Editing a nanobody against ribosomal protein eS17

The target was eS17, a protein of the small ribosomal subunit, from an archaeon of the TACK group. The modelled site was a mostly helical surface that also took in a short loop.

Target sequence: MGKVRIGLVKRTARKLVEMYPDIFTEDFEHNKRIVSQLIETPSKKLRNQIAGYVTRLIRLYKRTGELQYLIEQQHAEEFRAALFQQQQEQPSGQAEQQSQQTQ

Starting nanobody: QVQLQESGGGLVQPGGSLRLSCAASGSISGYLLLGWYRQPPGKQREWVATILQDGYTIYADSVKGRFAISRDNAKNTVYLQMNDLKPEDTAVYYCNARDLVSDSWGQGTQVTVSS

Predicted complex (target, then binder):
């Protein structure tokens, strides 16, 4: 019997909603379609559990007003980051910065 | 990563229509999310519409029924058809392409809705 780690499901769903708060809705099938494109996993059960929790988070955040706040905050942060990159110089294709090399 | 260039903005009267285009320097078929955002004068940028890789479209409530996003992967272009324009639609409109690791933005095109 595989125990699905409920903490992984919740953490992943929360991260998805925080990263993309504007594209999820209260409709499970809609959210499942989006999660399927964003998460690569061989387990349909895990993917569906994540989508289910995303749906629960969206319903909660709409009720508390928190969803609109996340949308406004994220859009402001993304726009500022893109402007700083573009203002600095910007050739094509500069993704977000990566500071790798820590092993 | 692709370079994005918007066009099609301009001055239009209330109730009018405009069609924005966003030309990419390379393939857009690999981007999971293609979208339009706008920044009204003196306000922060806000999301307008998104189209997924499979063609599914999502709109902000303020533009539902008036705007339509589409994509043409063969021409590497994203479109935003804007109908029944209102003064509050006045903004610089930005095209965006995202996947899991990259986030590309265009330079923006001005749309002004005024009598």
């Amino acid at each position: 019997m595989g125990k699905v780690r409920i903490g992984l499901v919740k953490r992943t769903a929360r991260k998805l909603v925080e990263m993309y708060p504007d594209i999820f809705t209260e409709d499970f099938e809609h959210n499942k379609r989006i999660v399927s494109q964003l998460i690569e996993t061989p387990s349909k059960k895990l993917r569906n559990q994540i989508a289910g929790y995303v749906t629960r988070l969206i319903r909660l955040y709409k009720r508390t007003g928190e969803l609109q706040y996340l949308i406004e905050q994220q859009h402001a942060e993304e726009f500022r980051a893109a402007l700083f990159q573009q203002q600095q110089e910007q050739p094509s294709g500069q993704a977000e910065q990566q500071s790798q090399q820590t092993q | 990563q692709v370079q994005l260039q918007e066009s099609g903005g301009g001055l239009v009267q209330p109730g009018g229509s405009l069609r924005l285009s966003c030309a990419a320097s390379g393939s857009i078929s690999g981007y999971l999310l293609l979208g339009w955002y706008r920044q009204p004068p003196g306000k922060q940028r806000e999301w307008v519409a998104t189209i997924l890789q499979d063609g599914y479209t999502i709109y902000a409530d303020s533009v539902k029924g008036r705007f339509a996003i589409s994509r043409d992967n063969a021409k590497n272009t994203v479109y935003l058809q804007m109908n029944d324009l209102k003064p509050e639609d006045t903004a610089v409109y930005y095209c965006n392409a995202r996947d899991l690791v990259s986030d590309s933005w265009g330079q923006g095109t001005q749309v002004t809705v005024s009598s």

All structures and changes in binding described here were predicted by computer, and none was measured at the bench. Residues are numbered sequentially along each chain, not by an antibody scheme. Each candidate was made from the current lead, the best design so far, and compared with it.

1. Think of Leu100Val, in the binder's CDR3 loop, as a roughly neutral edit for predicted binding. Valine kept the position hydrophobic but shortened its reach. Neither the starting nanobody nor this candidate could be placed reliably on the target, so there were no contacts to compare. The starting design remained the current lead.

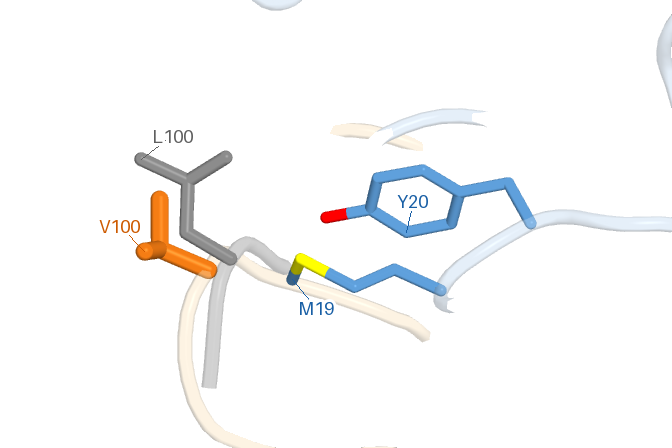
Leu100Val near target Met19 and Tyr20 (blue), with the old side chain in gray, the new one in orange and the old binder overlaid on the new pose. These views use one predicted model apiece and draw its polar contacts as dashes; the description keeps to bonds found in a majority of the models.

2. For Ile58Ser, in CDR2, the predicted consequence for complex formation was a loss. A branched hydrophobic side chain became a small polar one, which may have removed useful packing surface. With the binding geometry uncertain before and after, no contact could support that idea. Ile58 stayed.

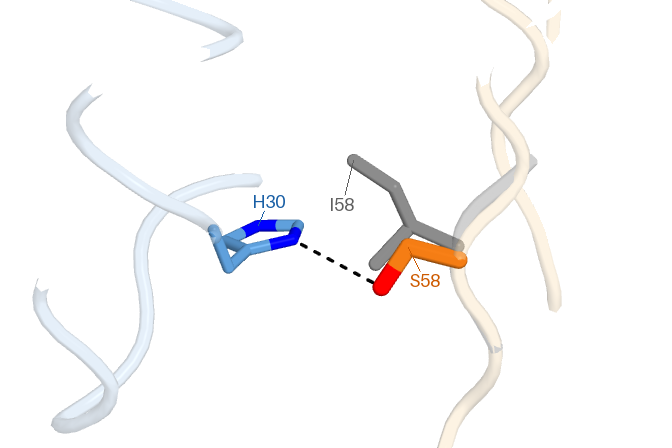
Ile58Ser near target His30, with the old binder overlaid on the new pose.

3. Within the binder's CDR2, Leu52Tyr decreased the predicted affinity. Tyrosine's bulkier, more polar ring may have been harder to accommodate than leucine, although neither version docked clearly enough to show this. The edit was dropped.

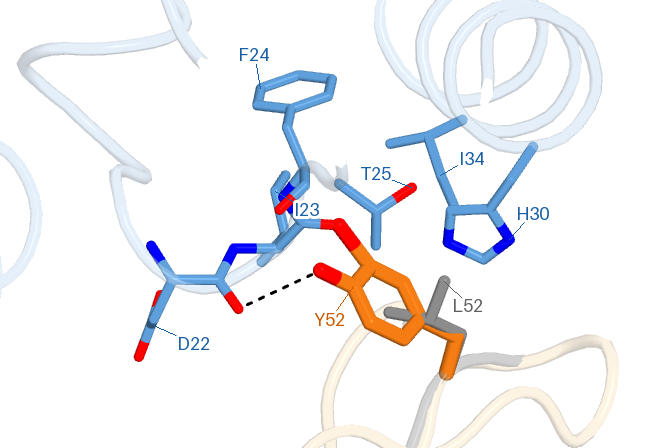
Leu52Tyr near target Asp22, Ile23, His30 and Ile34, with the old binder overlaid on the new pose.

4. The Arg98Glu variant showed reduced binding in the prediction. The edit turned a positive CDR3 side chain negative, but the complex was still too poorly defined to tie the loss to a particular target residue. The current lead was unchanged.

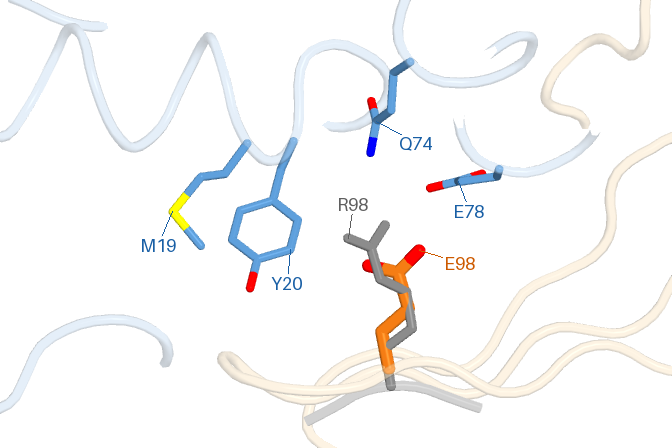
Arg98Glu with target Met19, Tyr20, Gln74 and Glu78.

5. Here Asp103Ser, also in CDR3, raised predicted binding. The nanobody now took up a well-defined position, with Ser103 hydrogen-bonding to target Glu78 and resting against it. An aspartate there would probably have repelled the glutamate, whereas serine offered a neutral hydrogen-bond donor. This candidate became the current lead.

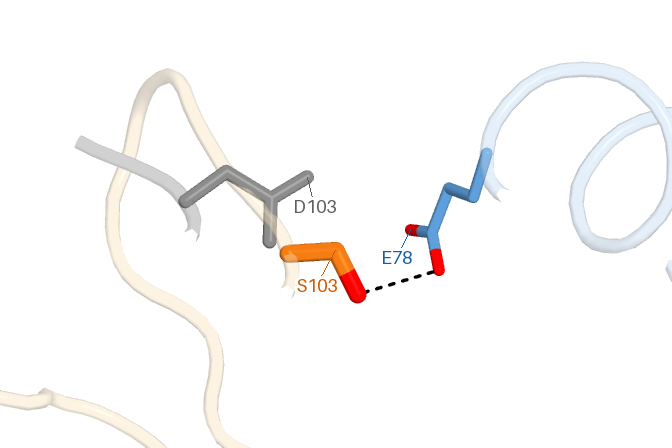
Asp103Ser with target Glu78.

6. Think of Leu52Met, Asp54Glu and Arg98Gln together as a large downgrade to predicted binding. In the current lead, Leu52 lay against target Ile34 and Gln37. Its CDR2 neighbour Asp54 formed a salt bridge with target Arg33 and a hydrogen bond to Gln37, while binder Arg98 paired with target Asp22 and Glu78. The variant had no dependable binding position. Longer side chains at 52 and 54 may have upset a close fit, but the loss could not be assigned to any one edit. All three were discarded.

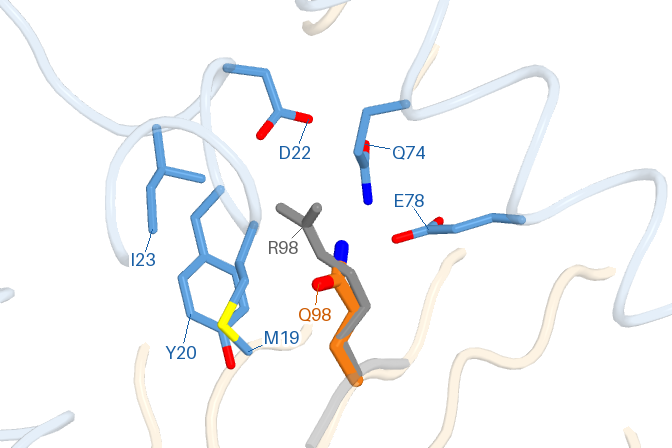
Arg98Gln near target Tyr20, Asp22 and Glu78, with the variant overlaid on the earlier design's pose.

7. Within CDR2, Tyr56Ile sharply decreased the binder's predicted affinity. Tyr56 had hydrogen-bonded to target His30 and leaned on Arg33, and with isoleucine the complex became uncertain. Isoleucine has neither a hydroxyl nor a flat ring, so it probably could not reproduce that mix of polar and packing contacts. Tyr56 was kept.

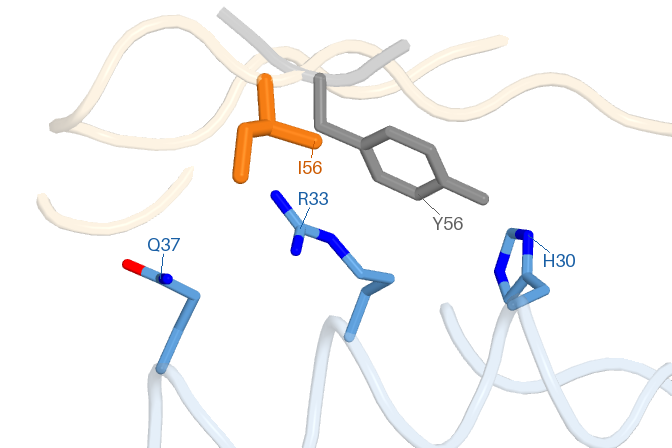
Tyr56Ile with target His30, Arg33 and Gln37.

8. The variant combining Tyr31Ile, Gln53Arg and Ile58Val showed improved predicted binding. Position 31, in CDR1, made no consistent target contact with either side chain, and position 53, in CDR2, only grazed target Gln37 before and after. Ile58 had touched target His30 and Ile34, whereas the smaller valine touched only His30. These contacts did not explain the gain, and no single edit could be credited. All three were carried into the current lead.

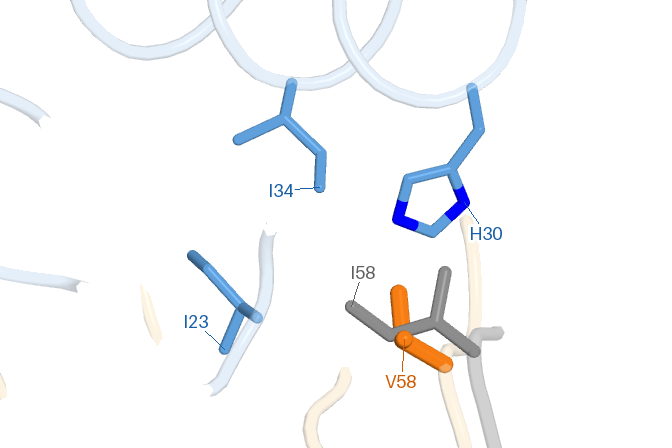
Ile58Val with target Ile23, His30 and Ile34.

9. Here Arg98Asn raised predicted binding greatly. Arginine had packed against target Tyr20 and formed salt bridges with Asp22 and Glu78. Asparagine gave up the salt bridges, kept the packing and added a hydrogen bond to Tyr20. Elsewhere, binder Leu33 lost contact with target Ile23, and binder Tyr37 lost its hydrogen bond to target Asp22. A compact amide may simply have fitted better beside Tyr20, and salt bridges can contribute little once the cost of removing water from their charges is paid. This candidate became the current lead.

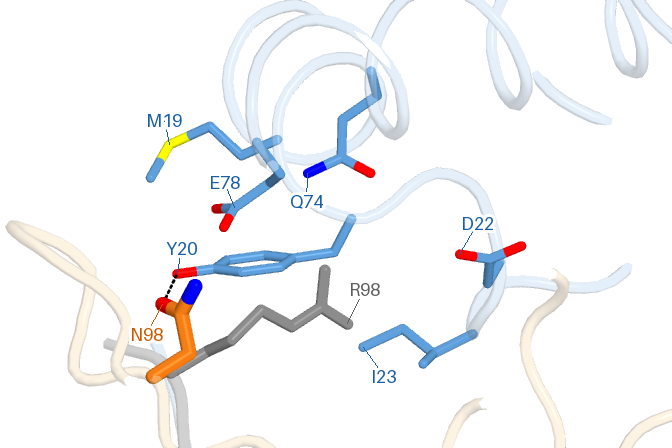
Arg98Asn with target Tyr20, Asp22, Ile23 and Glu78.

10. For Tyr56Lys, the computed effect on complex formation was a large loss. In the current lead, Tyr56 hydrogen-bonded to target His30 and lay against His30, Arg33 and Ile34. The lysine variant could not be positioned with confidence. Losing the ring and hydroxyl was a likely cause, perhaps compounded by a positive charge near target Arg33. The edit was rejected.

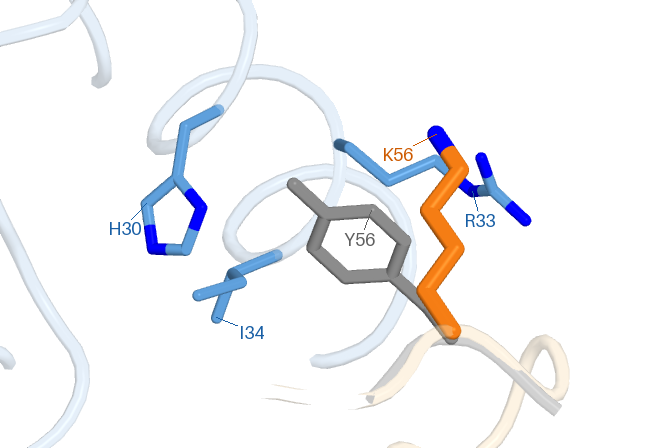
Tyr56Lys near target His30, Arg33 and Ile34, with the variant overlaid on the earlier design's pose.

11. Think of Tyr56Glu as a steep downgrade to modelled binding. Glutamate could in principle have paired with target Arg33, yet no reliable complex emerged. Since both charges fared badly, the position seemed to depend more on tyrosine's shape and its hydrogen bond to target His30 than on charge. Tyr56 again stayed.

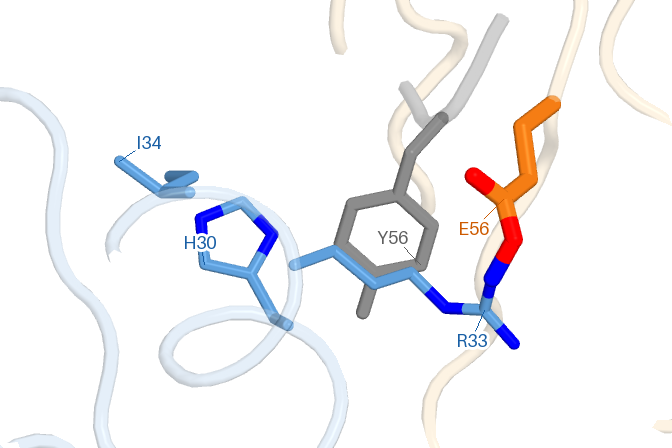
Tyr56Glu with target His30, Arg33 and Ile34.

12. Within the binder, Leu52Gln, Asp54Glu and Leu100Val together greatly decreased the expected affinity. Leu52 had rested on target Ile34 and Gln37, and Leu100 on target Tyr20 and Leu38. Asp54 had held target Arg33 through a salt bridge and Gln37 through hydrogen bonds, including a backbone one. After the edits, the binding geometry was unresolved. A polar glutamine beside Ile34, or an acid that reached too far, could have been responsible. Leu100Val had been about neutral alone, but only in the poorly placed starting design, so it could not be cleared. None was kept.

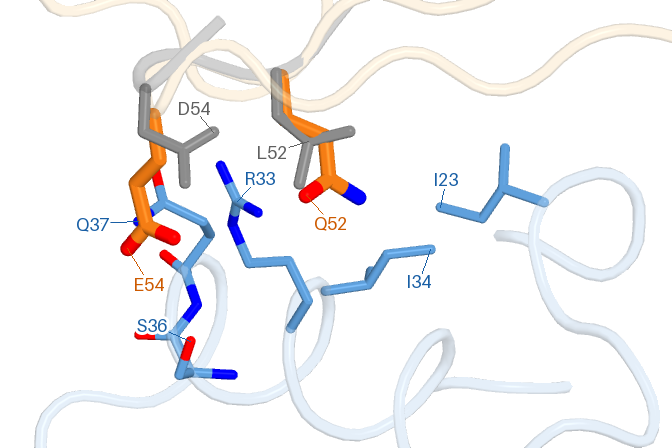
Leu52Gln and Asp54Glu near target Arg33, Ile34 and Gln37, with the variant overlaid on the earlier design's pose.

13. The Tyr56Leu variant showed much weaker predicted binding. Leucine still packed against target His30, Arg33 and Ile34, but could not hydrogen-bond to His30. Farther away, binder Leu33 parted from target Leu38, binder Trp47 parted from target Ile23, and binder Asn98 lost its hydrogen bond to target Tyr20. This suggested that tyrosine helped seat the whole nanobody in a way that hydrophobic contact alone did not. The current lead stood.

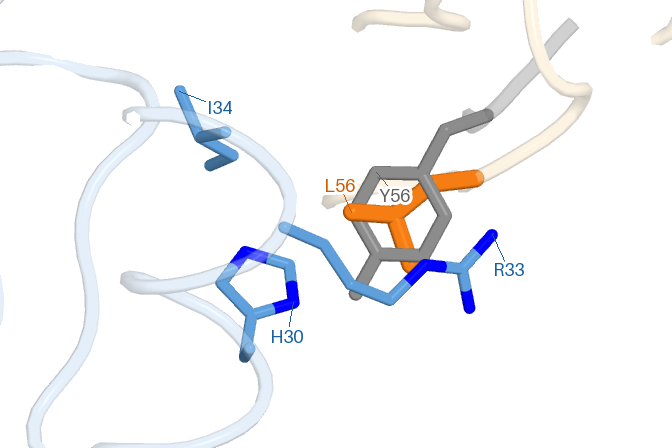
Tyr56Leu with target His30, Arg33 and Ile34.

14. Here Leu33Asp, Val58Ser and Asn98Trp together lowered predicted binding severely. Leu33, in CDR1, had covered target Tyr20 and Leu38, Val58 had by now met target Ile23 as well as His30, and Asn98 had hydrogen-bonded to target Tyr20. The variant found no convincing position. Polar side chains on hydrophobic surfaces and a bulky ring in place of a small amide were both plausible causes, but their effects could not be separated. The edits were discarded.

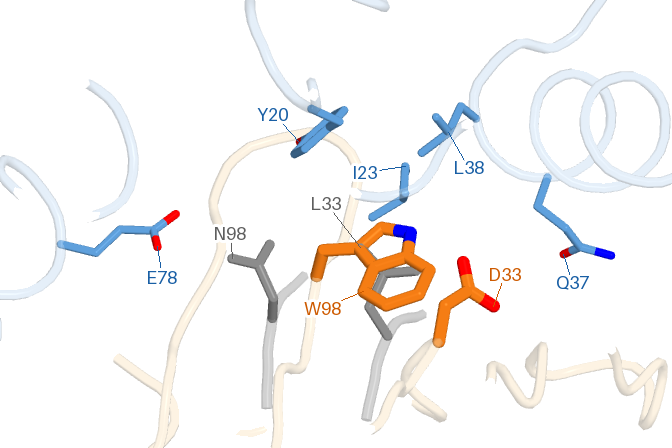
Asn98Trp and Leu33Asp with target Tyr20, Ile23, Gln37, Leu38 and Glu78.

15. For Leu52Pro, the predicted result was a large loss in complex formation. Leucine had packed against target Ile34 and Gln37, and with proline the nanobody could no longer be placed reliably. Proline has less reach and constrains the backbone, so it may have both removed that packing and distorted CDR2. Leu52 was retained.

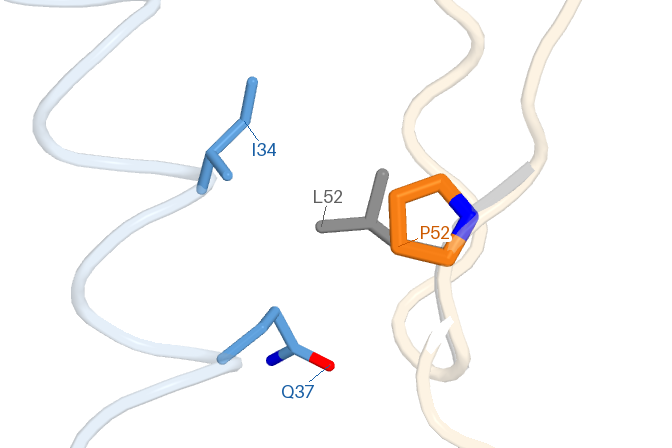
Leu52Pro near target Ile34 and Gln37, with the variant overlaid on the earlier design's pose.

16. Within the binder, Arg53Lys left the predicted affinity about the same. Both side chains were long and positive, and both merely brushed target Gln37, consistent with a position at the edge of the interface. The current lead kept Arg53.

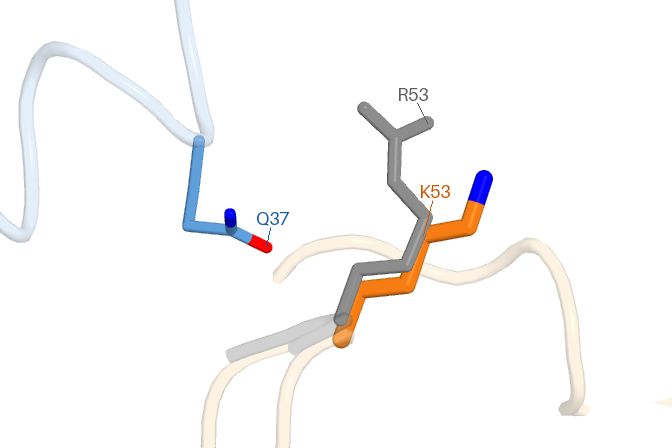
Arg53Lys with target Gln37.

The best design overall was candidate 9, which carried Tyr31Ile, Gln53Arg, Ile58Val, Arg98Asn and Asp103Ser. It was predicted to bind far better than the starting nanobody, and its interface was modelled with confidence.

Final nanobody: QVQLQESGGGLVQPGGSLRLSCAASGSISGILLLGWYRQPPGKQREWVATILRDGYTVYADSVKGRFAISRDNAKNTVYLQMNDLKPEDTAVYYCNANDLVSSSWGQGTQVTVSS

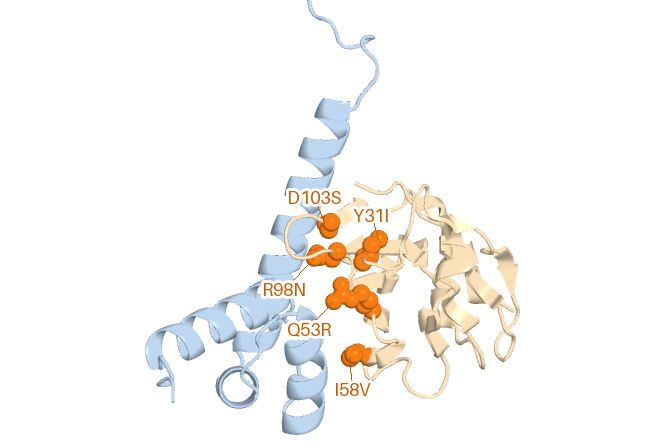
The whole final complex, with the target in pale blue, the binder in pale orange and the side chains that differ from the start as orange spheres.

Against this target, the predictions favored a CDR2 closely fitted to the helix bearing His30, Arg33, Ile34 and Gln37. On the binder, that meant tyrosine at 56 for both packing and hydrogen bonding, leucine at 52 and a small hydrophobic side chain at 58. Asp54 supplied a short acid for target Arg33 and Gln37, although it was never edited alone.

In CDR3, the predictions favored small, neutral hydrogen-bonding side chains: asparagine at 98 for target Tyr20 and serine at 103 for target Glu78. Binder Leu33 and Leu100 gave hydrophobic cover to target Tyr20 and Leu38. The framework also took part, with Trp47 on target Asp22 and Ile23, Tyr37 and Arg45 at target His75, and Trp105 at target Glu78.

The predictions argued against isoleucine, leucine or a charged residue at binder position 56, proline or tyrosine at 52, serine at 58, and acids at 98 or 103. Positions 31 and 53 made little or no contact and appeared to leave more room for variation.